The target is a PhoH-like protein from Micrococcales.

Target sequence: MPDRPDLASDHADARATEVPLRTSAVRVFGPADRHLRRLEQQWPALRFVVDRERVRVTGPAEQRAAAAELIAMLDREAATEPVTATVVDRALRAMAEPALGGVIVGAGTRAVRPKTPGQRRYVDAIDESVITFGLGPAGTGKTYLAMAKAVQALQAGEVDRIVLTRPAVEAGERLGFLPGGLAEKIDPYLRPLHDALAEMMSPETVEQLTRLGVIEVAPLAYMRGRTLNSAFIILDEAQNTTPEQMKMFLTRLGFGSRMVVTGDASQVDLPGHRSGLADAVQVLADVADIALIRLTSDDVVRHGLVSAIIEAYDARDARRDDAAGAEDTIPRGGADDRPGRRREEWTA

Starting binder sequence: MKVTVRQSDGKWSFNFQLDDPKVPEVLVMAFPNLQDKGKLRIVAFGPHKGDKPRVKSVDYPEDDVPIDEETLRKLSLELVRELVAANR

Here is the predicted structure of the unmutated complex.
């Protein structure tokens, strides 16, 4: 029951939080305090006293802090767009969600979980679709989260094996240079995938499961001619595939299996080659049971210094490109769609 | 028959080395089922025969199973025997 600053909330005010409004109570709470009643419904133990330019919240400390944060969020929205019931409901759901999603695998400090809304959408898509493309720059967790989902599915008995693969055509390697035949050694180019699994399951467990054929980490060429049933299948570094390799991979899908394709579609193709990832995204855009999830620099969870370092190098490179492009010879655009913060790249 | 046991972070694994030439090794993992709270999942993995998997699993209500090495070893061995029998 909002009222003028005749605050009869009296002796309980020692447990109060005040939220200043940059806009106004009418803009934040809507006509006839419609949104205020919704907040009172959400937090029955709180009392709200609304002034034209601030809100006083009394009640239990944790609930006071949550309500204050919500009100500040709605105030920021009110500065640019009307606060609707849909906006309020979405904000309330976001605040009720603990940690953007549950633990996928692990416990305590080793627990793997989505840490951004984009990562949550990606993990949810893997649950809901037969094939998921995780598209984004380095550091967004696209491959790491896919591996966590594979381990989860294996431990849940939803699949009988994990197949991790990548093209062999990077850093001077070519198709056809792949080691033949021997399963007991991990190709050095596949080692990072194996090491990520070992963090999730222990090195000894991964070794045992590999020996049993439950985990396979192999070059993309080894998939040719196979049908992979009851498997969680991950293609990493998919920007380094040709369209023919991508089609070959996708057609390995068997009964009871799930695929995740990860890569950075913004990568420049090698001269004379077309990216199989970019091609597949265009070809498969409207196919049912295939999800295309874009992750951005907003989904990068890094040490702040690393982000600053990458941004500094991107700014230096943008100035050099602009200087070269200013000669009216190359329509490069410089740093336009590659803002340093959104274009930070490296993969863990 | 030799059994190697490992335990970490509330998860157990049991590696069974068997005298069966068709199924010489089975790895069993036991862990809380994160997708079905209150259940313990036990999963046994045997050697794949080509692309044919050898996997068996069972869920137990946690209230029905003391979470200790002796109990889990017994339950794991039962599952191993089922896996071996199903693959003969």
């Amino acid at each position: 029951m909002p009222d003028r600053p005749d605050l009869a909330s009296d002796h309980a005010d020692a447990r109060a939080t005040e939220v200043p409004l940059r806009t106004s109570a009418v803009r934040v709470f809507g006509p006839a305090d419609r949104h205020l009643r919704r907040l009172e419904q959400q937090w029955p133990a709180l009392r709200f006293v609304v002034d034209r330019e601030r809100v006083r919240v009394t009640g239990p400390a944790e609930q006071r802090a949550a309500a204050a944060e919500l009100i500040a969020m709605l105030d920021r929205e009110a500065a640019t767009e009307p606060v609707t019931a849909t906006v309020v409901d979405r904000a309330l759901r976001a605040m009720a969600e603990p940690a953007l999603g549950g633990v996928i695998v692990g416990a305590g400090t080793r627990a793997v979980r989505p840490k951004t809304p984009g990562q949550r959408r990606y993990v949810d898509a893997i649950d809901e679709s037969v094939i998921t493309f995780g598209l984004g720059p380095a550091g967004t967790g696209k491959t790491y989260l896919a591996m966590a989902k594979a381990v989860q599915a294996l431990q849940a008995g939803e699949v009988d094996r994990i197949v991790l693969t990548r093209p062999a055509v990077e850093a001077g390697e070519r198709l056809g240079f792949l080691p033949g035949g021997l399963a007991e050694k991990i190709d050095p180019y596949l080692r990072p995938l194996h090491d990520a699994l070992a963090e999730m399951m222990s090195p000894e467990t991964v070794e045992q499961l590999t020996r049993l054929g439950v985990i396979e980490v192999a070059p993309l060429a080894y998939m040719r001619g196979r049908t992979l049933n009851s498997a969680f299948i991950i293609l990493d570094e998919a920007q380094n595939t040709t369209p023919e390799q991508m089609k070959m991979f996708l057609t390995r899908l068997g009964f009871g299996s799930r695929m995740v394709v990860t890569g950075d579609a913004s990568q420049v193709d090698l001269p004379g080659h077309r990216s199989g990832l970019a091609d597949a995204v265009q070809v498969l855009a409207d196919v049912a049971d295939i999800a295309l999830i874009r992750l951005t620099s907003d989904d990068v969870v890094r040490h702040g210094l690393v982000s600053a370092i990458i941004e500094a190098y991107d700014a230096r490179d943008a100035r050099r490109d602009d200087a070269a492009g200013a000669e009216d010879t190359i329509p490069r655009g410089g740093a336009d769609d590659r803002p340093g913060r959104r274009r930070e790249e490296w993969t863990a | 028959m030799k059994v190697t046991v490992r335990q970490s972070d509330g998860k157990w694994s049991f590696n069974f080395q068997l005298d069966d030439p068709k199924v010489p090794e089975v790895l069993v993992m036991a862990f809380p089922n994160l997708q079905d709270k209150g259940k313990l999942r036990i999963v046994a993995f045997g050697p794949h025969k080509g692309d044919k998997p050898r996997v068996k699993s069972v869920d137990y209500p946690e209230d029905d199973v003391p979470i200790d090495e002796e109990t889990l070893r017994k339950l794991s061995l039962e599952l191993v025997r089922e896996l071996v029998a199903a693959n003969r």

All structures and changes in binding described here are computational predictions, and none has been measured in the lab.

## Trial 1: L34Y

Binder Leu34, in a loop, only grazes target Val103, Ile104 and Val105. With L34Y the design is a poorer predicted binder, so the starting sequence remains the baseline. The tyrosine lies against target Val105 and Gly106 and hydrogen-bonds to the Gly106 backbone, but binder Asp51 loses its salt bridge to target Arg226. Accommodating the larger ring may cost more elsewhere than it gains locally.

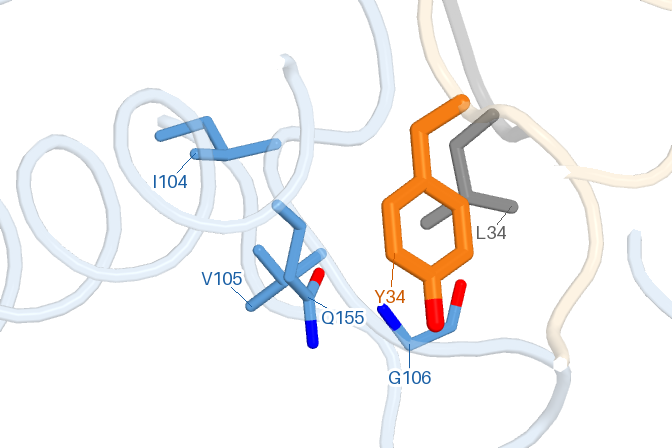
L34Y near target Ile104, Val105, Gly106 and Gln155, with the old binder overlaid on the new pose, the old side chain gray, the new one orange and target residues blue. Dashes in these pictures mark polar contacts in a single prediction; the text follows the consensus of the predictions, so the two can differ.

## Trial 2: H48R

Binder His48, also in a loop, touches target Gly213 and Val214 and makes a backbone-to-backbone hydrogen bond with Leu212. The modelled interface improves with H48R, which enters the baseline.

Arginine keeps that bond, rests against target Arg161 and Gly213, and hydrogen-bonds to the Asp160 backbone. Its long, polar side chain seems to make up for the like charge of Arg161. Elsewhere, binder Asp9 pairs with target Arg110 and binder Lys11 bonds to the target Met200 backbone, while the binder's Asp51 and Val55 lose target Arg226 and Asp160, respectively.

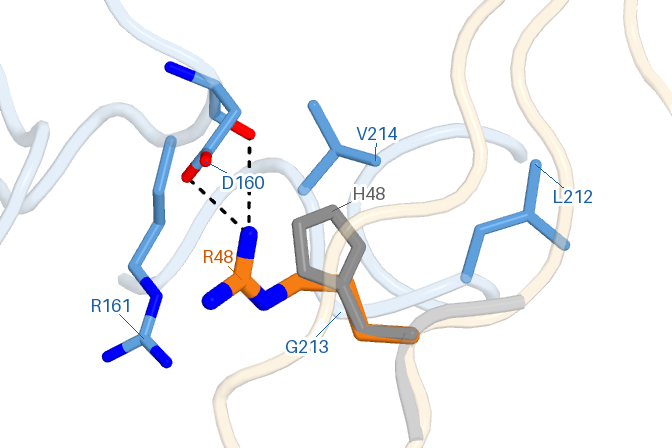
H48R among target Asp160, Arg161, Leu212, Gly213 and Val214, with the old binder overlaid on the new pose.

## Trial 3: Q7L/F31K/D51N

On the binder's strands, Gln7 touches target Thr80 and Phe31 touches target Gln155, while loop residue Asp51 forms a salt bridge with target Arg161. Q7L/F31K/D51N is far less likely to bind, by the model, and is dropped. The complex cannot be placed reliably. Losing the aromatic ring or the acidic charge could be responsible, but the mutations cannot be separated here.

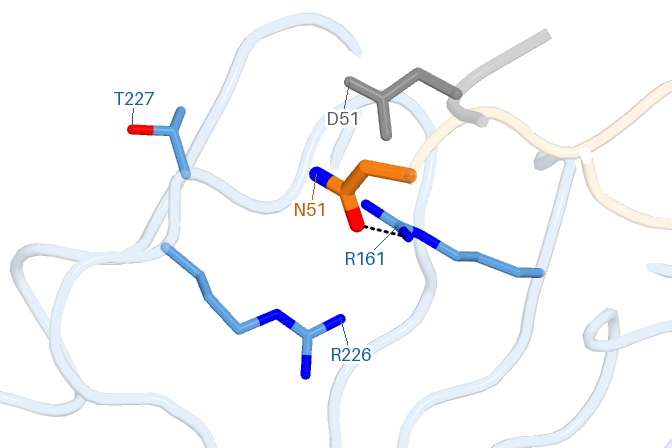
D51N with target Arg161, Arg226 and Thr227.

## Trial 4: R48F

Binder Arg48 hydrogen-bonds to the backbone at target Asp160 and Leu212 and touches Arg161 and Gly213. R48F is computed to be unfavorable, and arginine stays. Phenylalanine still meets Arg161 and Gly213, but the hydrogen bonds disappear, as does binder Lys11's bond to target Met200. Although the ring removes a like-charge pairing, this site appears to value hydrogen bonding more.

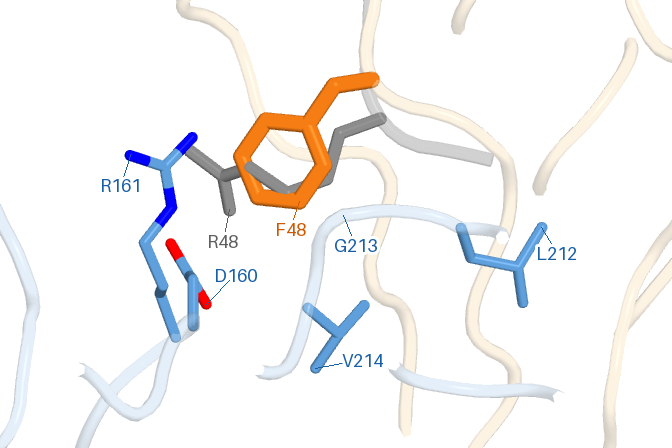
R48F with target Asp160, Arg161, Leu212, Gly213 and Val214.

## Trial 5: P53D

Binder Pro53 sits in a loop against target Asp160. The modelled interface deteriorates sharply with P53D, which is discarded. The aspartate finds no lasting partner, and contacts shift elsewhere, including loss of the salt bridge from binder Asp9 to target Arg110. Repulsion from the negatively charged Asp160 is a likely cause.

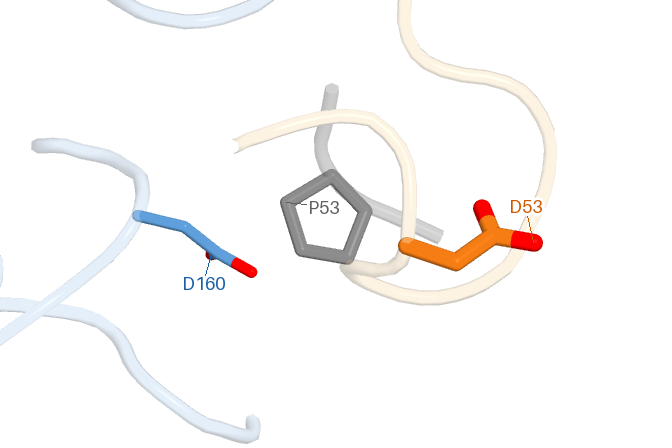
P53D beside target Asp160.

## Trial 6: N15L/R41F/R48K

Binder Asn15, on the second strand, touches target Gln208. Binder Arg41, on the fourth, hydrogen-bonds to the backbone of target Gln155 and Ala156, and binder Arg48 to that of Asp160 and Leu212. N15L/R41F/R48K gives a much poorer predicted binder and is not kept. With no trustworthy pose to inspect, the loss cannot be assigned to any one mutation, though each alters a polar side chain at the interface.

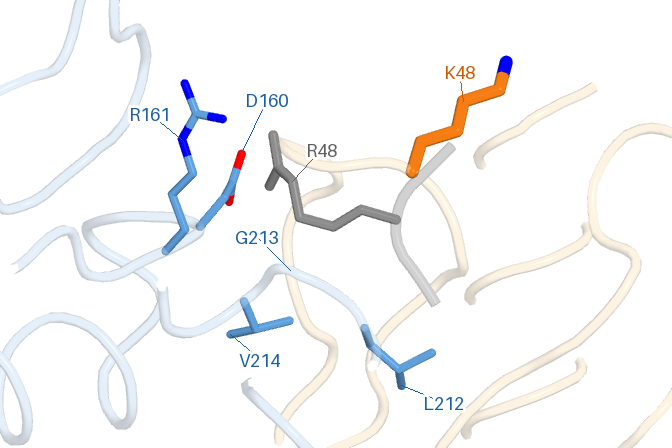
R48K with target Asp160, Arg161, Leu212, Gly213 and Val214.

## Trial 7: E25P

Binder Glu25, on the third strand, forms a salt bridge with target Arg211 and leans on Leu212. E25P is computed to be strongly unfavorable, so the baseline stands. No dependable pose emerges. Proline removes the charge and lacks the backbone NH used in strand pairing, so both the contact and the binder's sheet may suffer.

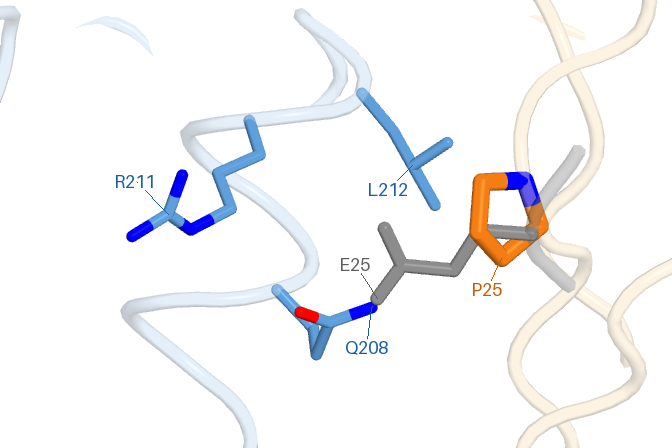
E25P with target Gln208, Arg211 and Leu212.

## Trial 8: F31R

Binder Phe31, further along that strand, rests against the helical target residue Gln155. By the model, F31R makes the design much less likely to bind, and it is rejected. The binder's placement becomes uncertain. Together with trial 3, which put lysine here, this suggests that a flexible, positive side chain replaces the flat ring poorly.

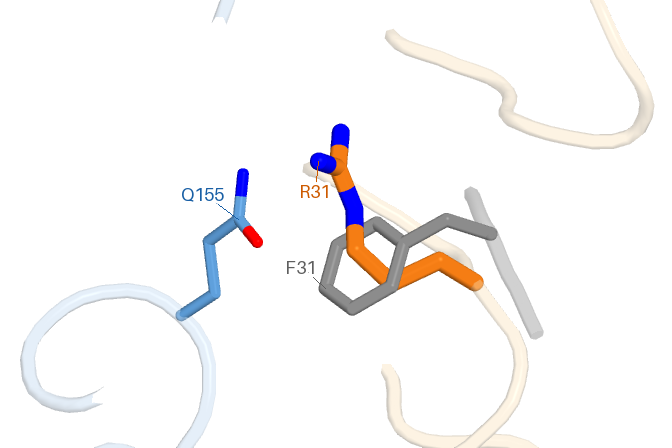
F31R beside target Gln155.

## Trial 9: K11L

Binder Lys11, on the second strand, hydrogen-bonds to the backbone of target Met200. K11L yields a better predicted binder and is carried forward. Leucine has no consistent target contact, although binder Gln35 gains a hydrogen bond to target Glu158. The contacts do not clearly explain the gain, which may be indirect.

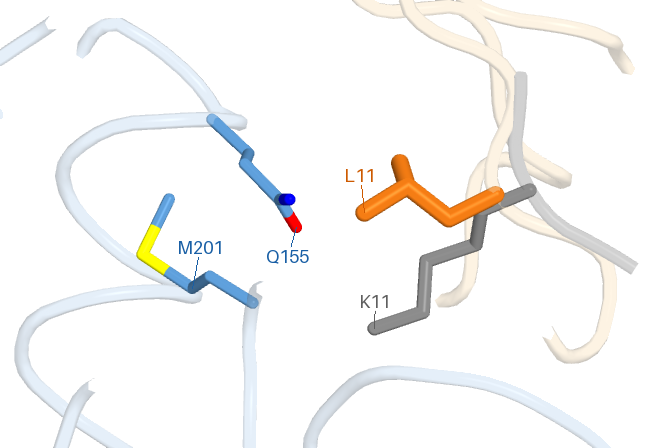
K11L near target Gln155 and Met201, with the old binder overlaid on the new pose.

## Trial 10: S8E

Binder Ser8, on the first strand, has no regular partner on the target. S8E leaves predicted binding about the same and is not adopted. The glutamate does form a salt bridge with target Arg110, but an exposed ion pair may gain little over leaving both charges in water.

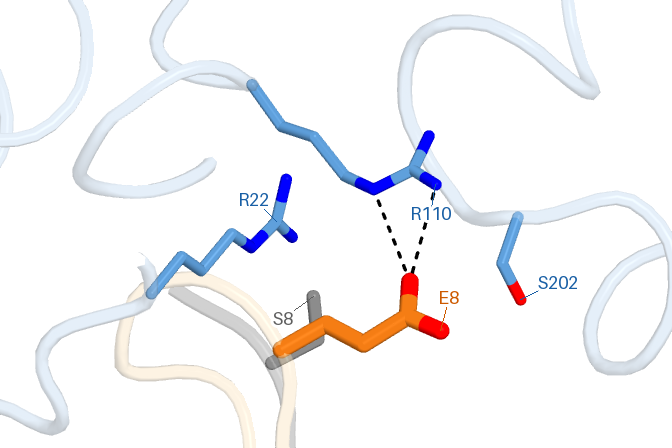
S8E with target Arg22, Arg110 and Ser202.

## Trial 11: L34A

In the current baseline, binder Leu34 touches target Val103. L34A is computed to be roughly neutral, so leucine stays. Alanine loses the contact, while binder Leu11 picks up target Ala107. Since trimming this side chain costs little and tyrosine was unfavorable, the position probably contributes little to the interface.

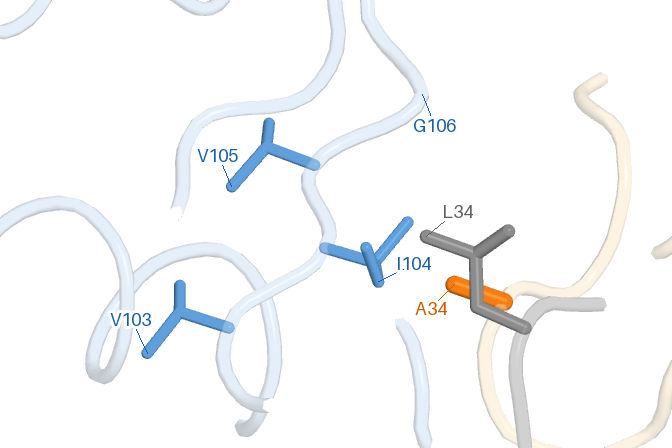
L34A with target Val103, Ile104, Val105 and Gly106.

## Trial 12: P66R

Binder Pro66 lies in a loop with no persistent target contact. The modelled interface is essentially unchanged by P66R, and the baseline holds. Arginine finds no stable partner either, which probably explains the indifference.

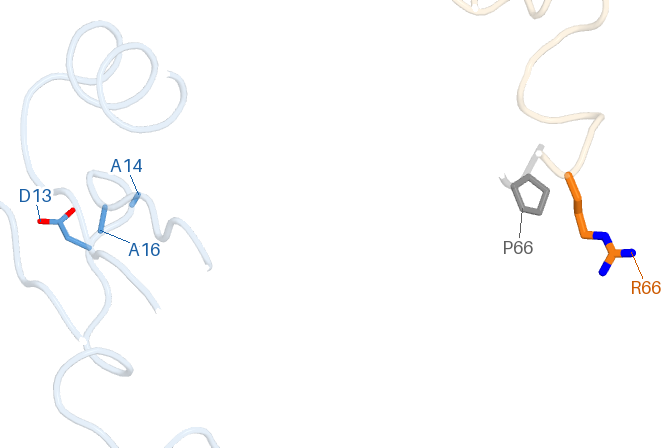
P66R with target Asp13, Ala14 and Ala16.

## Trial 13: P47Y

Binder Pro47 sits against target Leu212, in the loop that carries Arg48. P47Y produces a far poorer predicted binder and is set aside. The model cannot settle on a pose. Proline's compact, rigid ring may both fit Leu212 and hold the loop in shape for the neighboring backbone hydrogen bond, which a bulky tyrosine could disrupt.

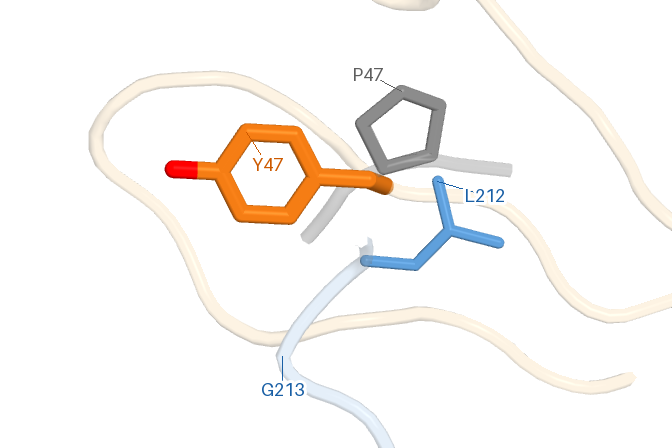
P47Y with target Leu212 and Gly213.

## Trial 14: P53Q

Binder Pro53 still lies against target Asp160. With P53Q the design is more likely to bind, by the model, and becomes the baseline.

Glutamine keeps the Asp160 contact, adds Val214, and hydrogen-bonds to the backbone of target Leu212 and Val214. Elsewhere the binder gains contacts with target Ala107 and Gly108 and loses others at Val103, Glu158 and Met201. Unlike the aspartate of trial 5, the longer, neutral amide can donate hydrogen bonds without repelling Asp160, which likely accounts for the difference.

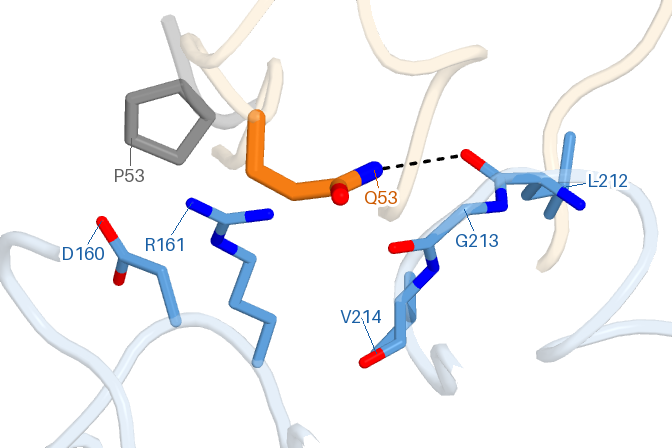
P53Q with target Asp160, Arg161, Leu212, Gly213 and Val214.

## Trial 15: N15H/R41F/V43R

Binder Asn15 now only brushes target Gln208 and Arg211, and binder Arg41 only skims target Gln155, Ala156 and Gly157. Binder Val43, on the fourth strand, makes no sustained contact. N15H/R41F/V43R is computed to be favorable, and all three mutations join the baseline.

The pose shifts, giving up target Ala107 and Gly108. Binder His15 settles against target Gln208, and binder Phe41 covers target Gln155 through Gly157. Binder Arg43 forms a salt bridge with target Asp160, touches Gly157 and hydrogen-bonds to the backbone of Leu154 and Val159. Arginine's fit to this acidic, backbone-rich patch is a plausible contributor, but no mutation is tested alone. R41F also appeared in trial 6, so it is evidently tolerated in at least some settings.

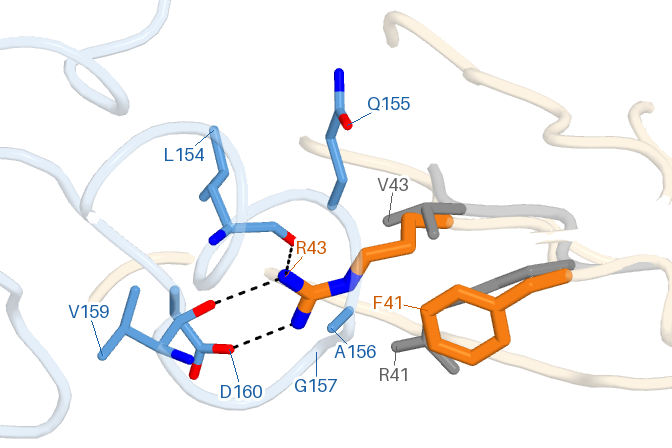
R41F/V43R with target Leu154, Gln155, Ala156, Gly157, Val159 and Asp160.

## Trial 16: G10D

Binder Gly10, in a loop, does not consistently touch the target. G10D makes no appreciable difference to predicted binding and is left out. The aspartate also stays clear of the target, so its charge presumably has little to act on.

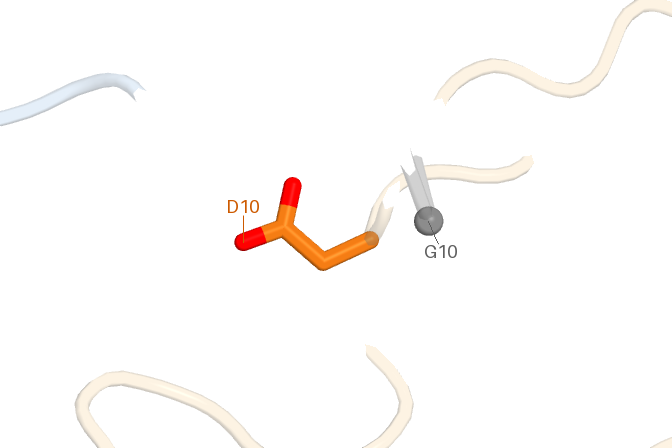
G10D, with no target residue close enough to be drawn.

## What the target wants

The best design comes from trial 15 and carries K11L/N15H/R41F/V43R/H48R/P53Q. It is a far better predicted binder than the starting sequence, with a confidently modelled interface.

Final binder sequence: MKVTVRQSDGLWSFHFQLDDPKVPEVLVMAFPNLQDKGKLFIRAFGPRKGDKQRVKSVDYPEDDVPIDEETLRKLSLELVRELVAANR

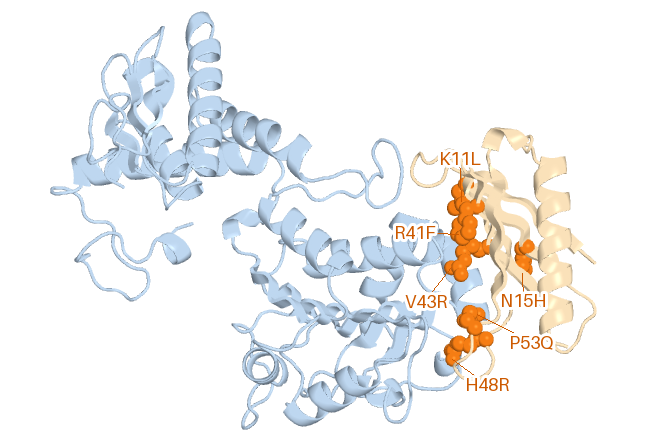
The whole final complex, with the target pale blue, the binder pale orange and side chains that differ from the start as orange spheres.

The predictions favor a binder that covers the target's hydrophobic helix residues and hydrogen-bonds to the adjoining backbone. Binder Leu27, Phe45 and Pro47 supply nonpolar contact with target Leu154, Leu209, Leu212 and Val214. Aromatic rings at binder positions 31 and 41 lie against target Gln155, and binder His15 meets target Gln208.

Long hydrogen-bond donors are favored at binder positions 48 and 53. In the final model, Arg48 and Gln53 engage the target backbone from Leu212 to Val214, and Arg48 also pairs with target Glu216. Complementary charges complete the site: binder Glu25 with target Arg211, binder Arg43 with target Asp160, and binder Asp51 with target Arg161 and Arg226. Support for His15, Phe41 and Arg43 comes only from their combination, and the benefit of Leu11 remains unexplained.

In the binder, the predictions argue against aspartate at 53, proline at 25, a positive charge at 31, phenylalanine at 48, and tyrosine at 34 or 47. Adding charges at the peripheral positions 8, 10 and 66 brings no computed benefit.